The binder covers an edge of its target where two neighbouring strands and the loops around them present a mixed surface: greasy side chains such as phenylalanine, leucine and isoleucine, with several positively charged arginines among them. The target is maltose O-acetyltransferase from Rhodobacterales, and the sequence used may be only one domain of it. The binder is a small designed protein of 94 residues. Nothing described here has been made or tested in a laboratory; structures and binding effects alike are computed.

Target sequence: MFVARQTGTFRLRANYTLLFIGDQTTMMGGKISLHEAGTIRVGRDCMLSGNIHIDVSDMHSIIDISTGKRINPPADVEIGDHVWIARSVQILKGSRIGENCMVGAAALVKGDFPEGSLLAGVPARVLRSGITWDRRRLPLD
Starting binder sequence: DDDDDDFPFKIGVVYNNDDDDPGVDITFTPIDDSEYDAKKSGLMAALKDNKLTITIKAPKDGVLYRRIIEVEFDDDGEVTDEKTDTDKKIKDDD

Computed backbone of the complex, before any changes:
Amino acid sequence: MFVARQTGTFRLRANYTLLFIGDQTTMMGGKISLHEAGTIRVGRDCMLSGNIHIDVSDMHSIIDISTGKRINPPADVEIGDHVWIARSVQILKGSRIGENCMVGAAALVKGDFPEGSLLAGVPARVLRSGITWDRRRLPLD
Amino acid sequence: DDDDDDFPFKIGVVYNNDDDDPGVDITFTPIDDSEYDAKKSGLMAALKDNKLTITIKAPKDGVLYRRIIEVEFDDDGEVTDEKTDTDKKIKDDD
């Protein structure tokens, strides 16, 4: 479910913007923005914590002086099913996060990350593979 | 118009005419945070040709419903039409 305890904001700033959030996904708040044409897809049963930021765009143009051409076009964001995004994570354009990933608090995500990855840091790196997560506080063995 | 506000949150749609960041804002504000069934909700929002379409699935009295909200804007960002189509009962495998 989106909207647990705080108001969330979706920002659509261009034609041909699409935001998809799958069933059972919850979000504490934050901003999901499409400042340029593109798609953000969040899968099913994701847990999105507070103060997150996701965008398909850098909002402004970076220009190569030698060519005069823009080098930072928008790029879609795809978040798979059952992804846990902790508090204050930023997800940059073009990022793909596979299913069952967990993204540690305050991480800066840029790139493609395979399913079952534990991510952390600025920029985010894979700390461990072959993981999943559960909404429940499971007992320790 | 048989609107029934049993949805667990309120959706706000505003065209922001701020020169620095103009465009559509969609906000979701909880109405009742104790009974919302997260397992059965999903959302799509699309903006194309100054038409915003929001599709939401949400429970009402143990049954899953789909609500489709359409908002049209003119070139100045003013709302020119708004429609809500509610209560299309959704089977569990949709």
């Amino acid at each position: 479910m989106f909207v647990a305890r705080q108001t969330g904001t979706f920002r659509l700033r261009a034609n041909y913007t699409l935001l998809f959030i799958g069933d059972q996904t919850t979000m504490m708040g934050g901003k999901i923005s499409l400042h340029e044409a593109g798609t953000i897809r969040v899968g099913r049963d994701c847990m999105l914590s507070g103060n997150i930021h996701i965008d398909v765009s850098d909002m402004h143009s970076i220009i190569d002086i030698s060519t005069g051409k823009r080098i930072n076009p928008p790029a879609d964001v795809e978040i798979g099913d059952h992804v846990w995004i902790a508090r204050s994570v930023q997800i940059l354009k073009g990022s793909r996060i596979g299913e069952n990933c967990m993204v540690g608090a305050a991480a800066l995500v840029k790139g493609d990350f395979p399913e079952g990855s534990l991510l952390a840091g600025v920029p985010a790196r894979v700390l461990r593979s072959g993981i999943t997560w559960d909404r429940r506080r499971l007992p320790l063995d | 118009d048989d609107d029934d506000d049993d949805f667990p949150f309120k959706i706000g749609v505003v065209y922001n005419n701020d020169d620095d960041d103009p465009g559509v804002d969609i906000t979701f504000t909880p109405i009742d945070d104790s009974e919302y069934d997260a397992k059965k909700s999903g959302l799509m929002a699309a903006l194309k040709d100054n038409k915003l379409t929001i599709t939401i699935k949400a429970p009402k009295d143990g049954v899953l419903y789909r609500r489709i909200i359409e908002v049209e804007f003119d070139d100045d960002g003013e709302v020119t039409d708004e429609k809500t189509d509610t209560d299309k009962k959704i089977k569990d495998d949709d």

In the starting model, two binder strands do most of the covering. One, around binder residues 24 to 28, pairs through its backbone with target residues Gly8, Phe10 and Leu12. The other, around binder residues 38 to 47, runs along target residues 16 to 24. At one end, binder Asp21 and Asp25 form salt bridges with target Arg13. Binder Leu43 sits against target Phe10 and Ile21, and binder Leu47 against target Leu12. Each candidate below changes the current lead, which at first is this starting design.

Q: What happens when the first candidate combines the mutations P22A, S41D, G42S and L43M? Binder Pro22, in a loop, has only slight contact with target Arg13. On the third strand, Ser41 pairs through its backbone with target Gln24, Gly42 lies lightly near Ile21, Gly22 and Asp23, and Leu43 sits against Phe10 and Ile21.

A: The predicted interaction is about as strong as before, so the current lead stays. Asp41 now bonds to target Met1 instead of Gln24, Ser42 gains contact with Phe20 and Gly22, and Met43 keeps Phe10 and Ile21 while adding Leu19. Methionine is nonpolar like leucine, which probably helps it fit the same greasy patch.

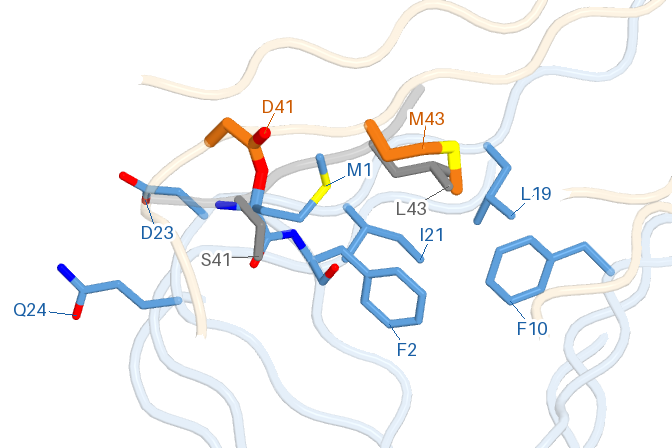
Close-up of S41D and L43M, with the old side chains gray, the new ones orange, and target residues Met1, Phe2, Phe10, Leu19, Ile21, Asp23 and Gln24 blue. Dashes in these pictures mark polar contacts in a single prediction; some don't hold up in repeat predictions, and the text doesn't count them.

Q: Does the shape of a greasy side chain matter at binder position 52? The mutation is L52I, on the fourth strand, where Leu52 has a light contact with target Leu12.

A: In the prediction this candidate neither gains nor loses noticeably, and the lead is unchanged. Ile52 rests more firmly on target Leu12, but binder Asn50 loses its backbone hydrogen bond to target Asn15. Leucine and isoleucine are equally greasy and the same size, so a small effect is unsurprising.

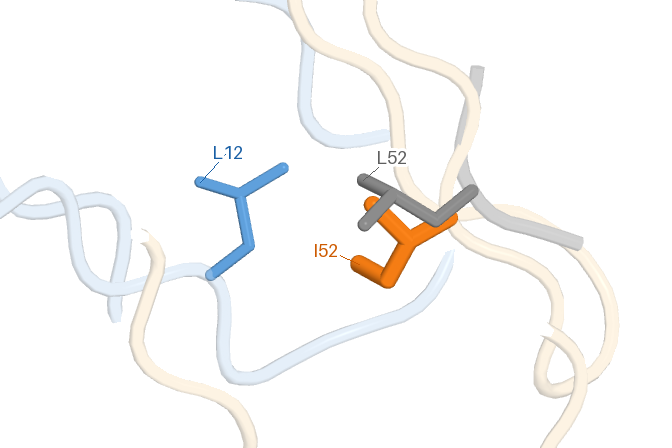
Close-up of L52I beside target residue Leu12.

Q: What do G23E, T29I, G42A and A45S do together? Binder Gly23 and Thr29, on the second strand, lie lightly against the target, near Leu12 and Arg13 and near Thr7 respectively. On the third strand, Gly42 has slight contact with Ile21, Gly22 and Asp23, while Ala45 pairs through its backbone with target Leu19.

A: This candidate comes out far behind in the prediction and is set aside. The model no longer places the binder reliably, so there are no new contacts to read. Replacing Gly23 with a larger, charged glutamate may be disruptive, but four mutations arrive at once and none can be singled out.

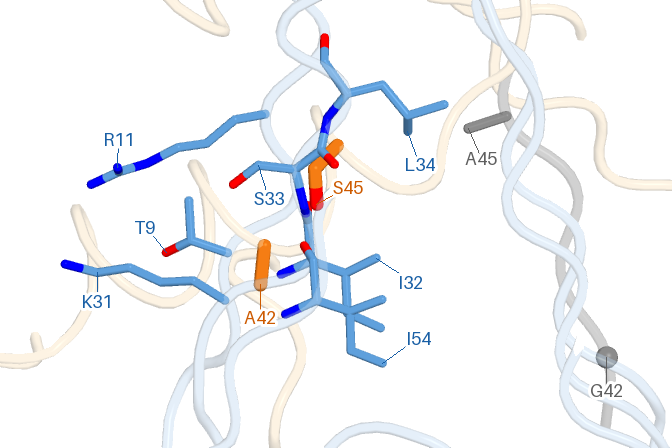
Close-up of G42A and A45S, with the variant laid onto the earlier design's pose, near target residues Thr9, Arg11, Lys31, Ile32, Ser33, Leu34 and Ile54.

Q: Can binder position 25 be greasy instead of charged? The candidate pairs D25L with A46F. Asp25, on the second strand, forms a salt bridge with target Arg13; Ala46, on the third, lightly meets target Leu12, Thr17 and Leu18.

A: The modelled interaction gets much weaker, and the lead remains as it was. The prediction offers no trustworthy placement, hence no contacts for Leu25 or Phe46. Leucine has no charge to offer Arg13, which may be part of the cause, though the much bulkier Phe46 could equally be to blame.

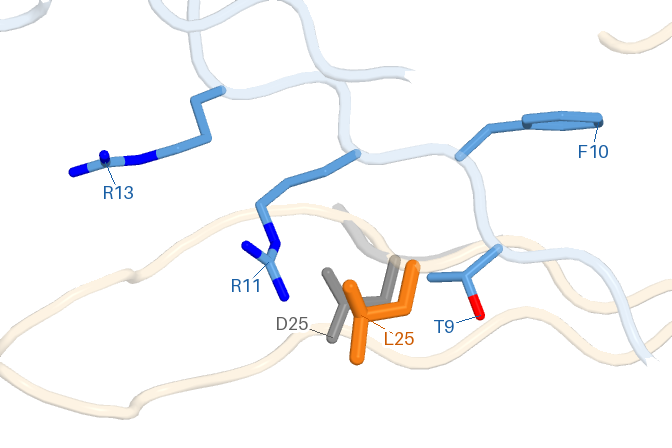
Close-up of D25L near target residues Thr9, Phe10, Arg11 and Arg13.

Q: How does T29I behave by itself? Binder Thr29, near the end of the second strand, has only a light contact with target Thr7.

A: The candidate ranks level with the current lead in the prediction, which is kept. Ile29 touches Thr7 just as lightly as threonine did, so a small effect fits. The result also suggests that T29I alone does not explain the collapse of the earlier four-mutation candidate.

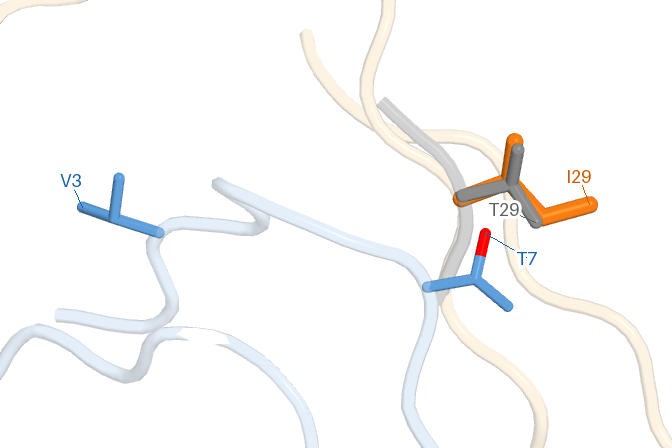
Close-up of T29I near target residues Val3 and Thr7.

Q: What if the second strand receives a negative charge at position 24? The mutations are V24D and D49T. Binder Val24 makes backbone hydrogen bonds to target Leu12 and Arg13, and Asp49, in a loop, makes one to target Asn15.

A: Far worse is the predicted ranking, and neither mutation is kept. The binder's position is no longer modelled with any certainty, so the fate of those bonds is unknown. Swapping greasy valine for charged aspartate next to target Leu12 is a plausible problem, but D49T is not ruled out.

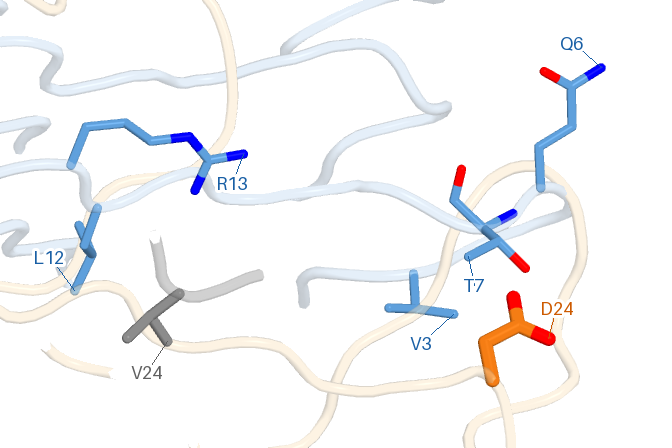
Close-up of V24D, with the variant laid onto the earlier design's pose, near target residues Val3, Gln6, Thr7, Leu12 and Arg13.

Q: Does binder position 26 need its greasy side chain? Here I26T is the only mutation. Ile26 lies mid-strand and pairs through its backbone with target Phe10.

A: The candidate comes out behind in the prediction, so isoleucine stays. Thr26 keeps the backbone pairing with Phe10, and Asp25 picks up a salt bridge with target Arg11, but the neighbouring Val24 loses its pairing with Leu12. Threonine is smaller and more polar, which probably suits this greasy stretch less well.

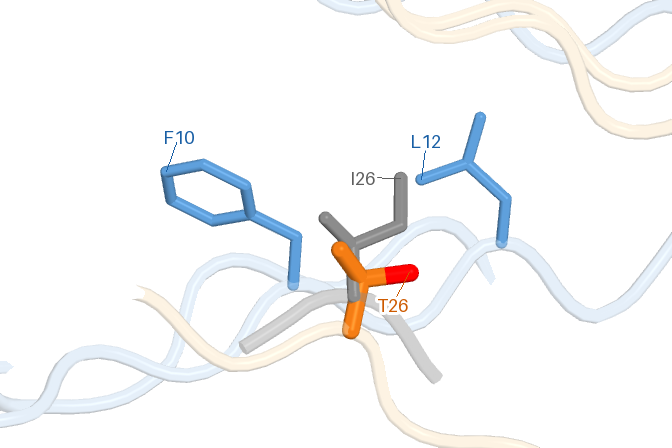
Close-up of I26T near target residues Phe10 and Leu12.

Q: Can a mutation away from the interface matter? T55D changes binder Thr55, on the fourth strand, which has no lasting contact with the target.

A: The modelled interaction gets stronger, and T55D becomes part of the current lead. Asp55 does not meet the target either. Elsewhere, binder Lys39 gains a backbone pairing with target Gln24, and Leu43 reaches target Leu19. These contacts do not explain how a change at position 55 produces the gain.

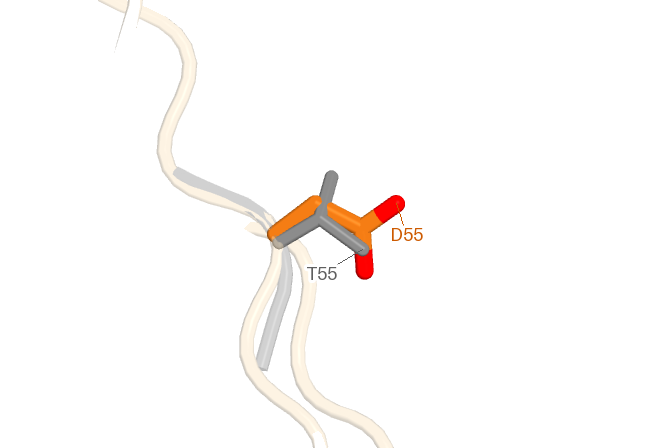
Close-up of T55D, where no target residue is close enough to be drawn.

Q: Would an aromatic ring be useful at binder position 33? D33Y replaces Asp33, a loop residue with a slight contact with target Arg5.

A: This one ranks worse in the prediction, and Asp33 is retained. Tyr33 has only a light contact with target Val3, and Lys39 loses its backbone pairing with Gln24. Tyrosine gives up a negative charge close to positively charged Arg5, a likely contributor.

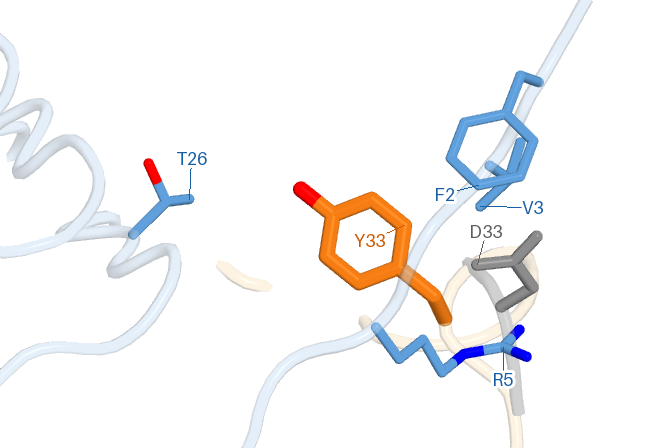
Close-up of D33Y near target residues Phe2, Val3, Arg5 and Thr26.

Q: What does Y36P do? In the current lead, binder Tyr36 sits in the loop before the third strand and has no lasting contact with the target.

A: There is no clear predicted difference, and the lead does not change. Pro36 makes no lasting contact either, while Lys39 and Ser41 both lose their backbone pairings with target Gln24. With no contact of its own to give up, position 36 has little obvious influence here.

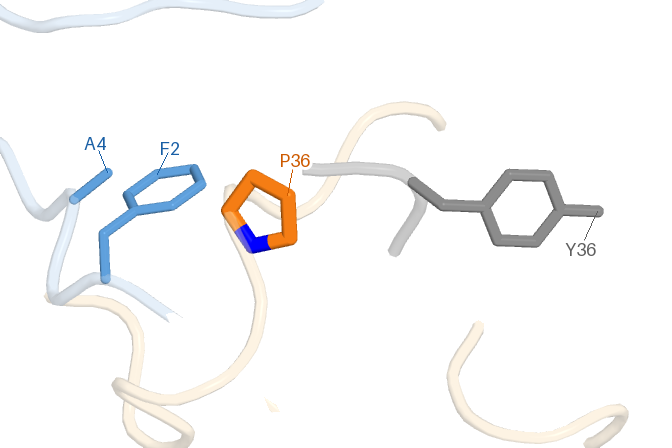
Close-up of Y36P, with the old binder laid onto the new pose, near target residues Phe2 and Ala4.

Q: What follows from changing both central strands together, with I26Q, A38N, A45M and L47F? Binder Ile26 now sits against target Phe10 and Leu12 as well as pairing with Phe10. Ala38 lightly meets Thr25 and Thr26, Ala45 pairs with Leu19, and Leu47 covers Leu12 while pairing with Tyr16 and Thr17.

A: By the model's reckoning, the interaction becomes far weaker, and all four mutations are dropped. No dependable arrangement emerges, so the new contacts cannot be described. Polar glutamine in place of isoleucine beside Phe10 and Leu12 may contribute, but the effects of the four are not separable.

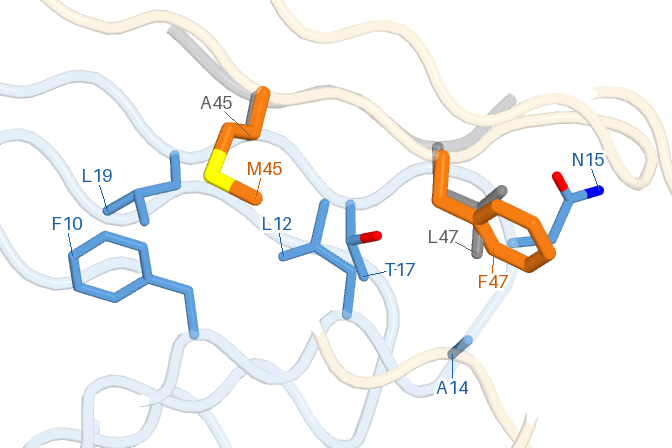
Close-up of A45M and L47F near target residues Phe10, Leu12, Ala14, Asn15, Thr17 and Leu19.

Q: Is the proline at binder position 30 needed? P30A alters a loop residue that rests against target Arg5.

A: The prediction puts this candidate on a par with the lead, which stays in place. Ala30 has only a faint contact with target Ala4, and the backbone pairings of Lys39 and Ser41 with Gln24 disappear. Proline and alanine are both small and nonpolar, so the swap may cost little.

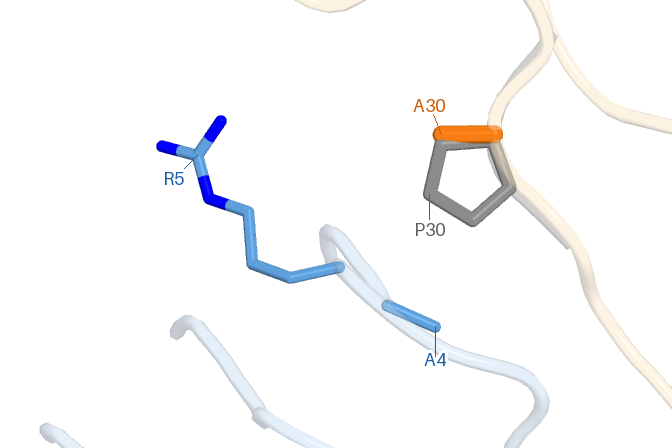
Close-up of P30A near target residues Ala4 and Arg5.

Q: Could an aromatic side chain serve at position 25? D25Y is combined with D32L. Binder Asp25 holds its salt bridge with target Arg13, and Asp32, in a loop, lies lightly near target Arg5.

A: The candidate falls far behind in the prediction and is not adopted. Again the binder cannot be placed with confidence. Both mutations remove a negative charge near an arginine, which is a reasonable suspect, but the pair does not show which loss matters more.

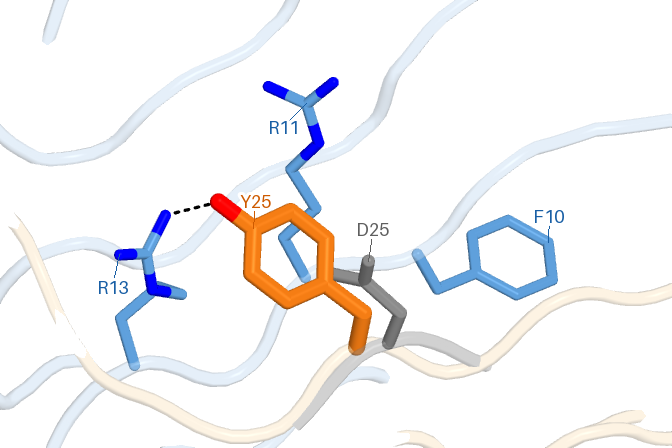
Close-up of D25Y near target residues Phe10, Arg11 and Arg13.

Q: What if P30A returns, now alongside K40L? Binder Pro30 rests against target Arg5. Lys40, on the third strand, makes slight contact with target Asp23 and Gln24.

A: The pair comes out ahead in the prediction, and both mutations join the current lead. Leu40 lies against target Ile21 and pairs through its backbone with Gln24 and Thr25, while Ala30 touches Arg5 only lightly. Lys39 and Ser41 lose their pairings with Gln24. Since P30A alone made little difference, the gain probably depends on K40L, whose greasy side chain suits Ile21, though the combination itself may matter.

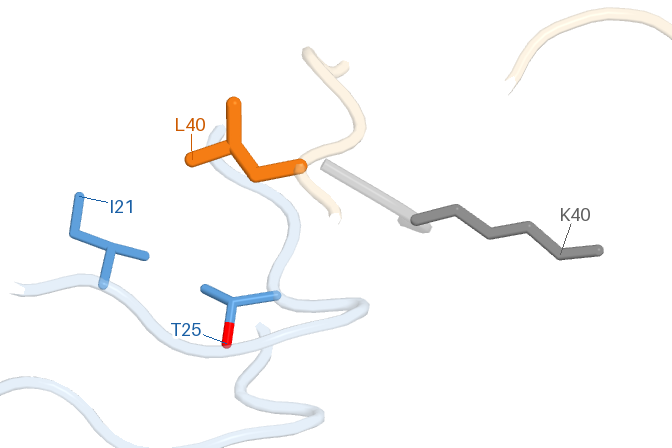
Close-up of K40L, with the old binder laid onto the new pose, near target residues Ile21 and Thr25.

Q: Does Y36P act differently in this new lead? Binder Tyr36 now has a slight contact with target Gln6.

A: Once more the predicted strength is about the same, and tyrosine is kept. Pro36 has no lasting contact with the target. Only a light touch is lost, which is consistent with the small effect.

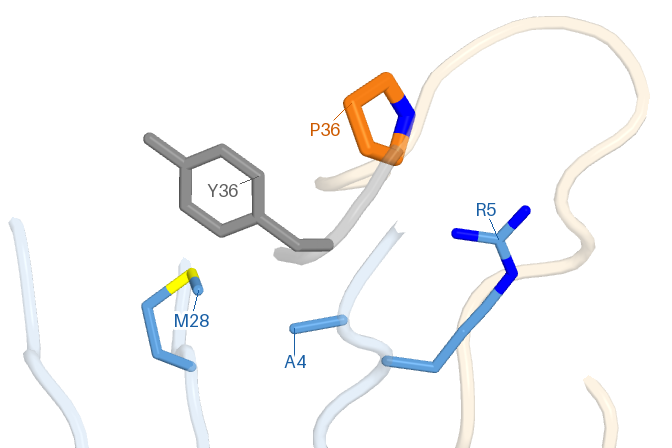
Close-up of Y36P near target residues Ala4, Arg5 and Met28.

Q: What do V24P, E35D, A38L and A58M do as a group? Binder Val24 makes backbone bonds to target Leu12 and Arg13, and Ala38 is lightly placed near Thr25, Thr26 and Met27. Glu35, in a loop, and Ala58, on the fourth strand, have no lasting contact with the target.

A: The group ranks better in the prediction, and all four mutations enter the current lead. Pro24 keeps its bond to Arg13 but loses the pairing with Leu12. Leu38 now covers target Met27 and pairs with its backbone, and binder Gly23 gains a backbone bond to Arg13. A larger greasy side chain against Met27 is a sensible partial explanation, but the group does not reveal which mutation brings the gain. Asp35 and Met58 still make no lasting contact.

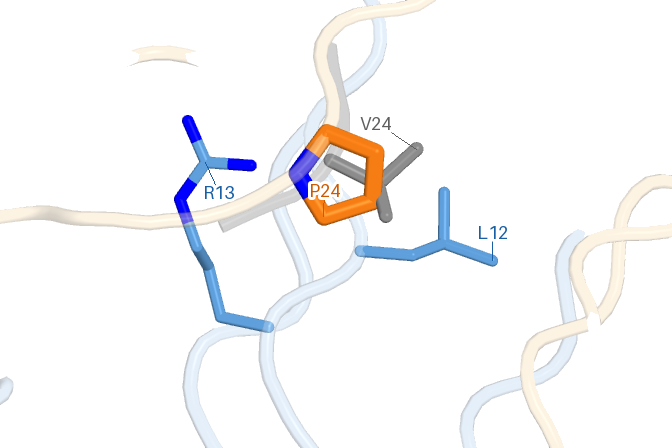
Close-up of V24P near target residues Leu12 and Arg13.

Q: How does the lead respond to Y36P together with L43F? Binder Tyr36 now makes backbone hydrogen bonds to target Arg5 and Thr7 and rests against Arg5. Leu43 sits against target Phe10, Leu19 and Ile21.

A: The modelled interaction gets weaker, and both original residues remain. Phe43 keeps all of leucine's listed contacts, whereas Pro36 loses those of Tyr36, and nearby Ala30 loses its backbone pairing with Arg5. Y36P was harmless in earlier leads, but there tyrosine had little contact to lose. That loss may count now, although the bulk of Phe43 cannot be excluded.

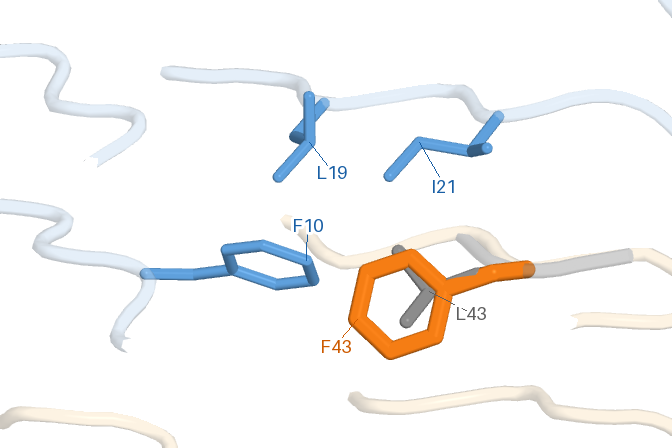
Close-up of L43F near target residues Phe10, Leu19 and Ile21.

Q: What happens with D21S, D32Q, S41T and L43E? Binder Asp21 forms salt bridges with target Arg11 and Arg13 and a hydrogen bond to His35. Asp32 lies lightly near Phe2, Ser41 bonds to Asp23, and Leu43 fills the greasy patch of Phe10, Leu19 and Ile21.

A: The predicted interaction is far weaker, and the lead is untouched. Ser21 still bonds to Arg13 but loses both salt bridges and the bond to His35. Glu43 keeps Phe10 and the backbone pairing with Ile21 but no longer covers Leu19. Gln32 and Thr41 make only light contacts. Lost charge at 21 and a charge gained in the greasy patch at 43 both look unfavorable, yet their shares cannot be divided.

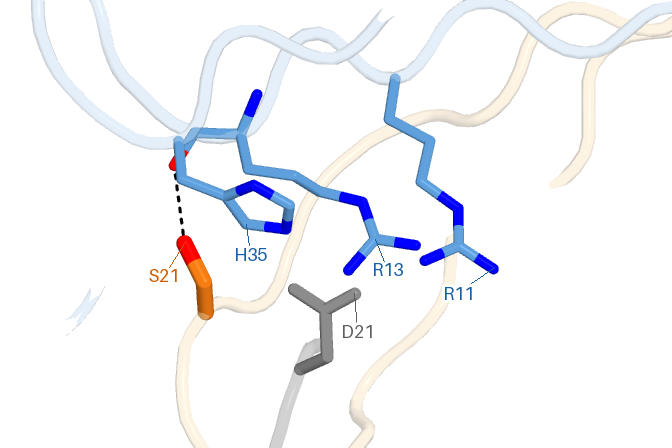
Close-up of D21S near target residues Arg11, Arg13 and His35.

The current lead at this point is the best design overall. It carries V24P, P30A, E35D, A38L, K40L, T55D and A58M, and it is predicted to bind far more strongly than the starting design.

Final binder sequence: DDDDDDFPFKIGVVYNNDDDDPGPDITFTAIDDSDYDLKLSGLMAALKDNKLTIDIKMPKDGVLYRRIIEVEFDDDGEVTDEKTDTDKKIKDDD

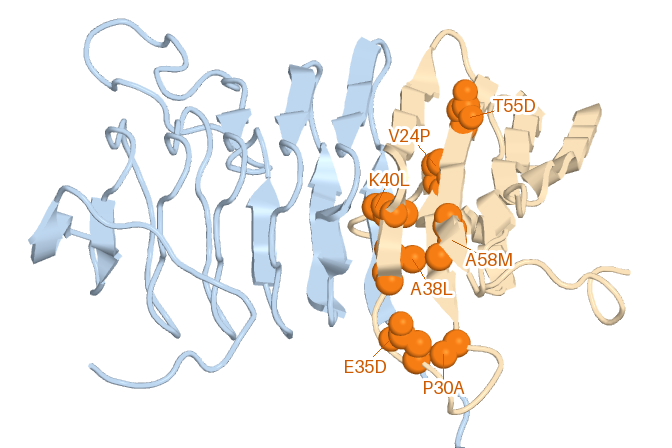
The whole final complex, with the target pale blue, the binder pale orange, and the side chains that differ from the start shown as orange spheres.

Q: What, then, does this target want from a binder?

A: The predictions favor negative charge facing the target's arginines. Binder Asp21 and Asp25 meet Arg11 and Arg13, and every candidate that replaces either one falls far behind, though always in company with other mutations. Asp33, near Arg5 in an earlier lead, is also better left alone: tyrosine there ranks worse by itself.

They also favor greasy side chains over the target's greasy patch. Position 26 wants isoleucine, since threonine alone weakens the modelled interaction. Position 43 suits leucine against Phe10, Leu19 and Ile21; methionine appears acceptable, while phenylalanine and glutamate appear only in losing combinations. Leucine at 40, against Ile21, and at 38, against Met27, belongs to groups that improve the prediction, with the case for 40 the clearer of the two. Leu47 covers Leu12 and is sensibly kept.

Position 24 works through its backbone: proline is accepted within a winning group, while aspartate appears in a losing pair. Positions 29, 30 and 52 tolerate small changes between similar residues. Position 36 depends on context, because its tyrosine matters more plausibly once it contacts Arg5 and Thr7. The gain from T55D, away from the target, is a reminder that contacts do not explain everything.

What the predictions advise against is removing the aspartates that face arginines, or putting charged or polar side chains into the greasy patch.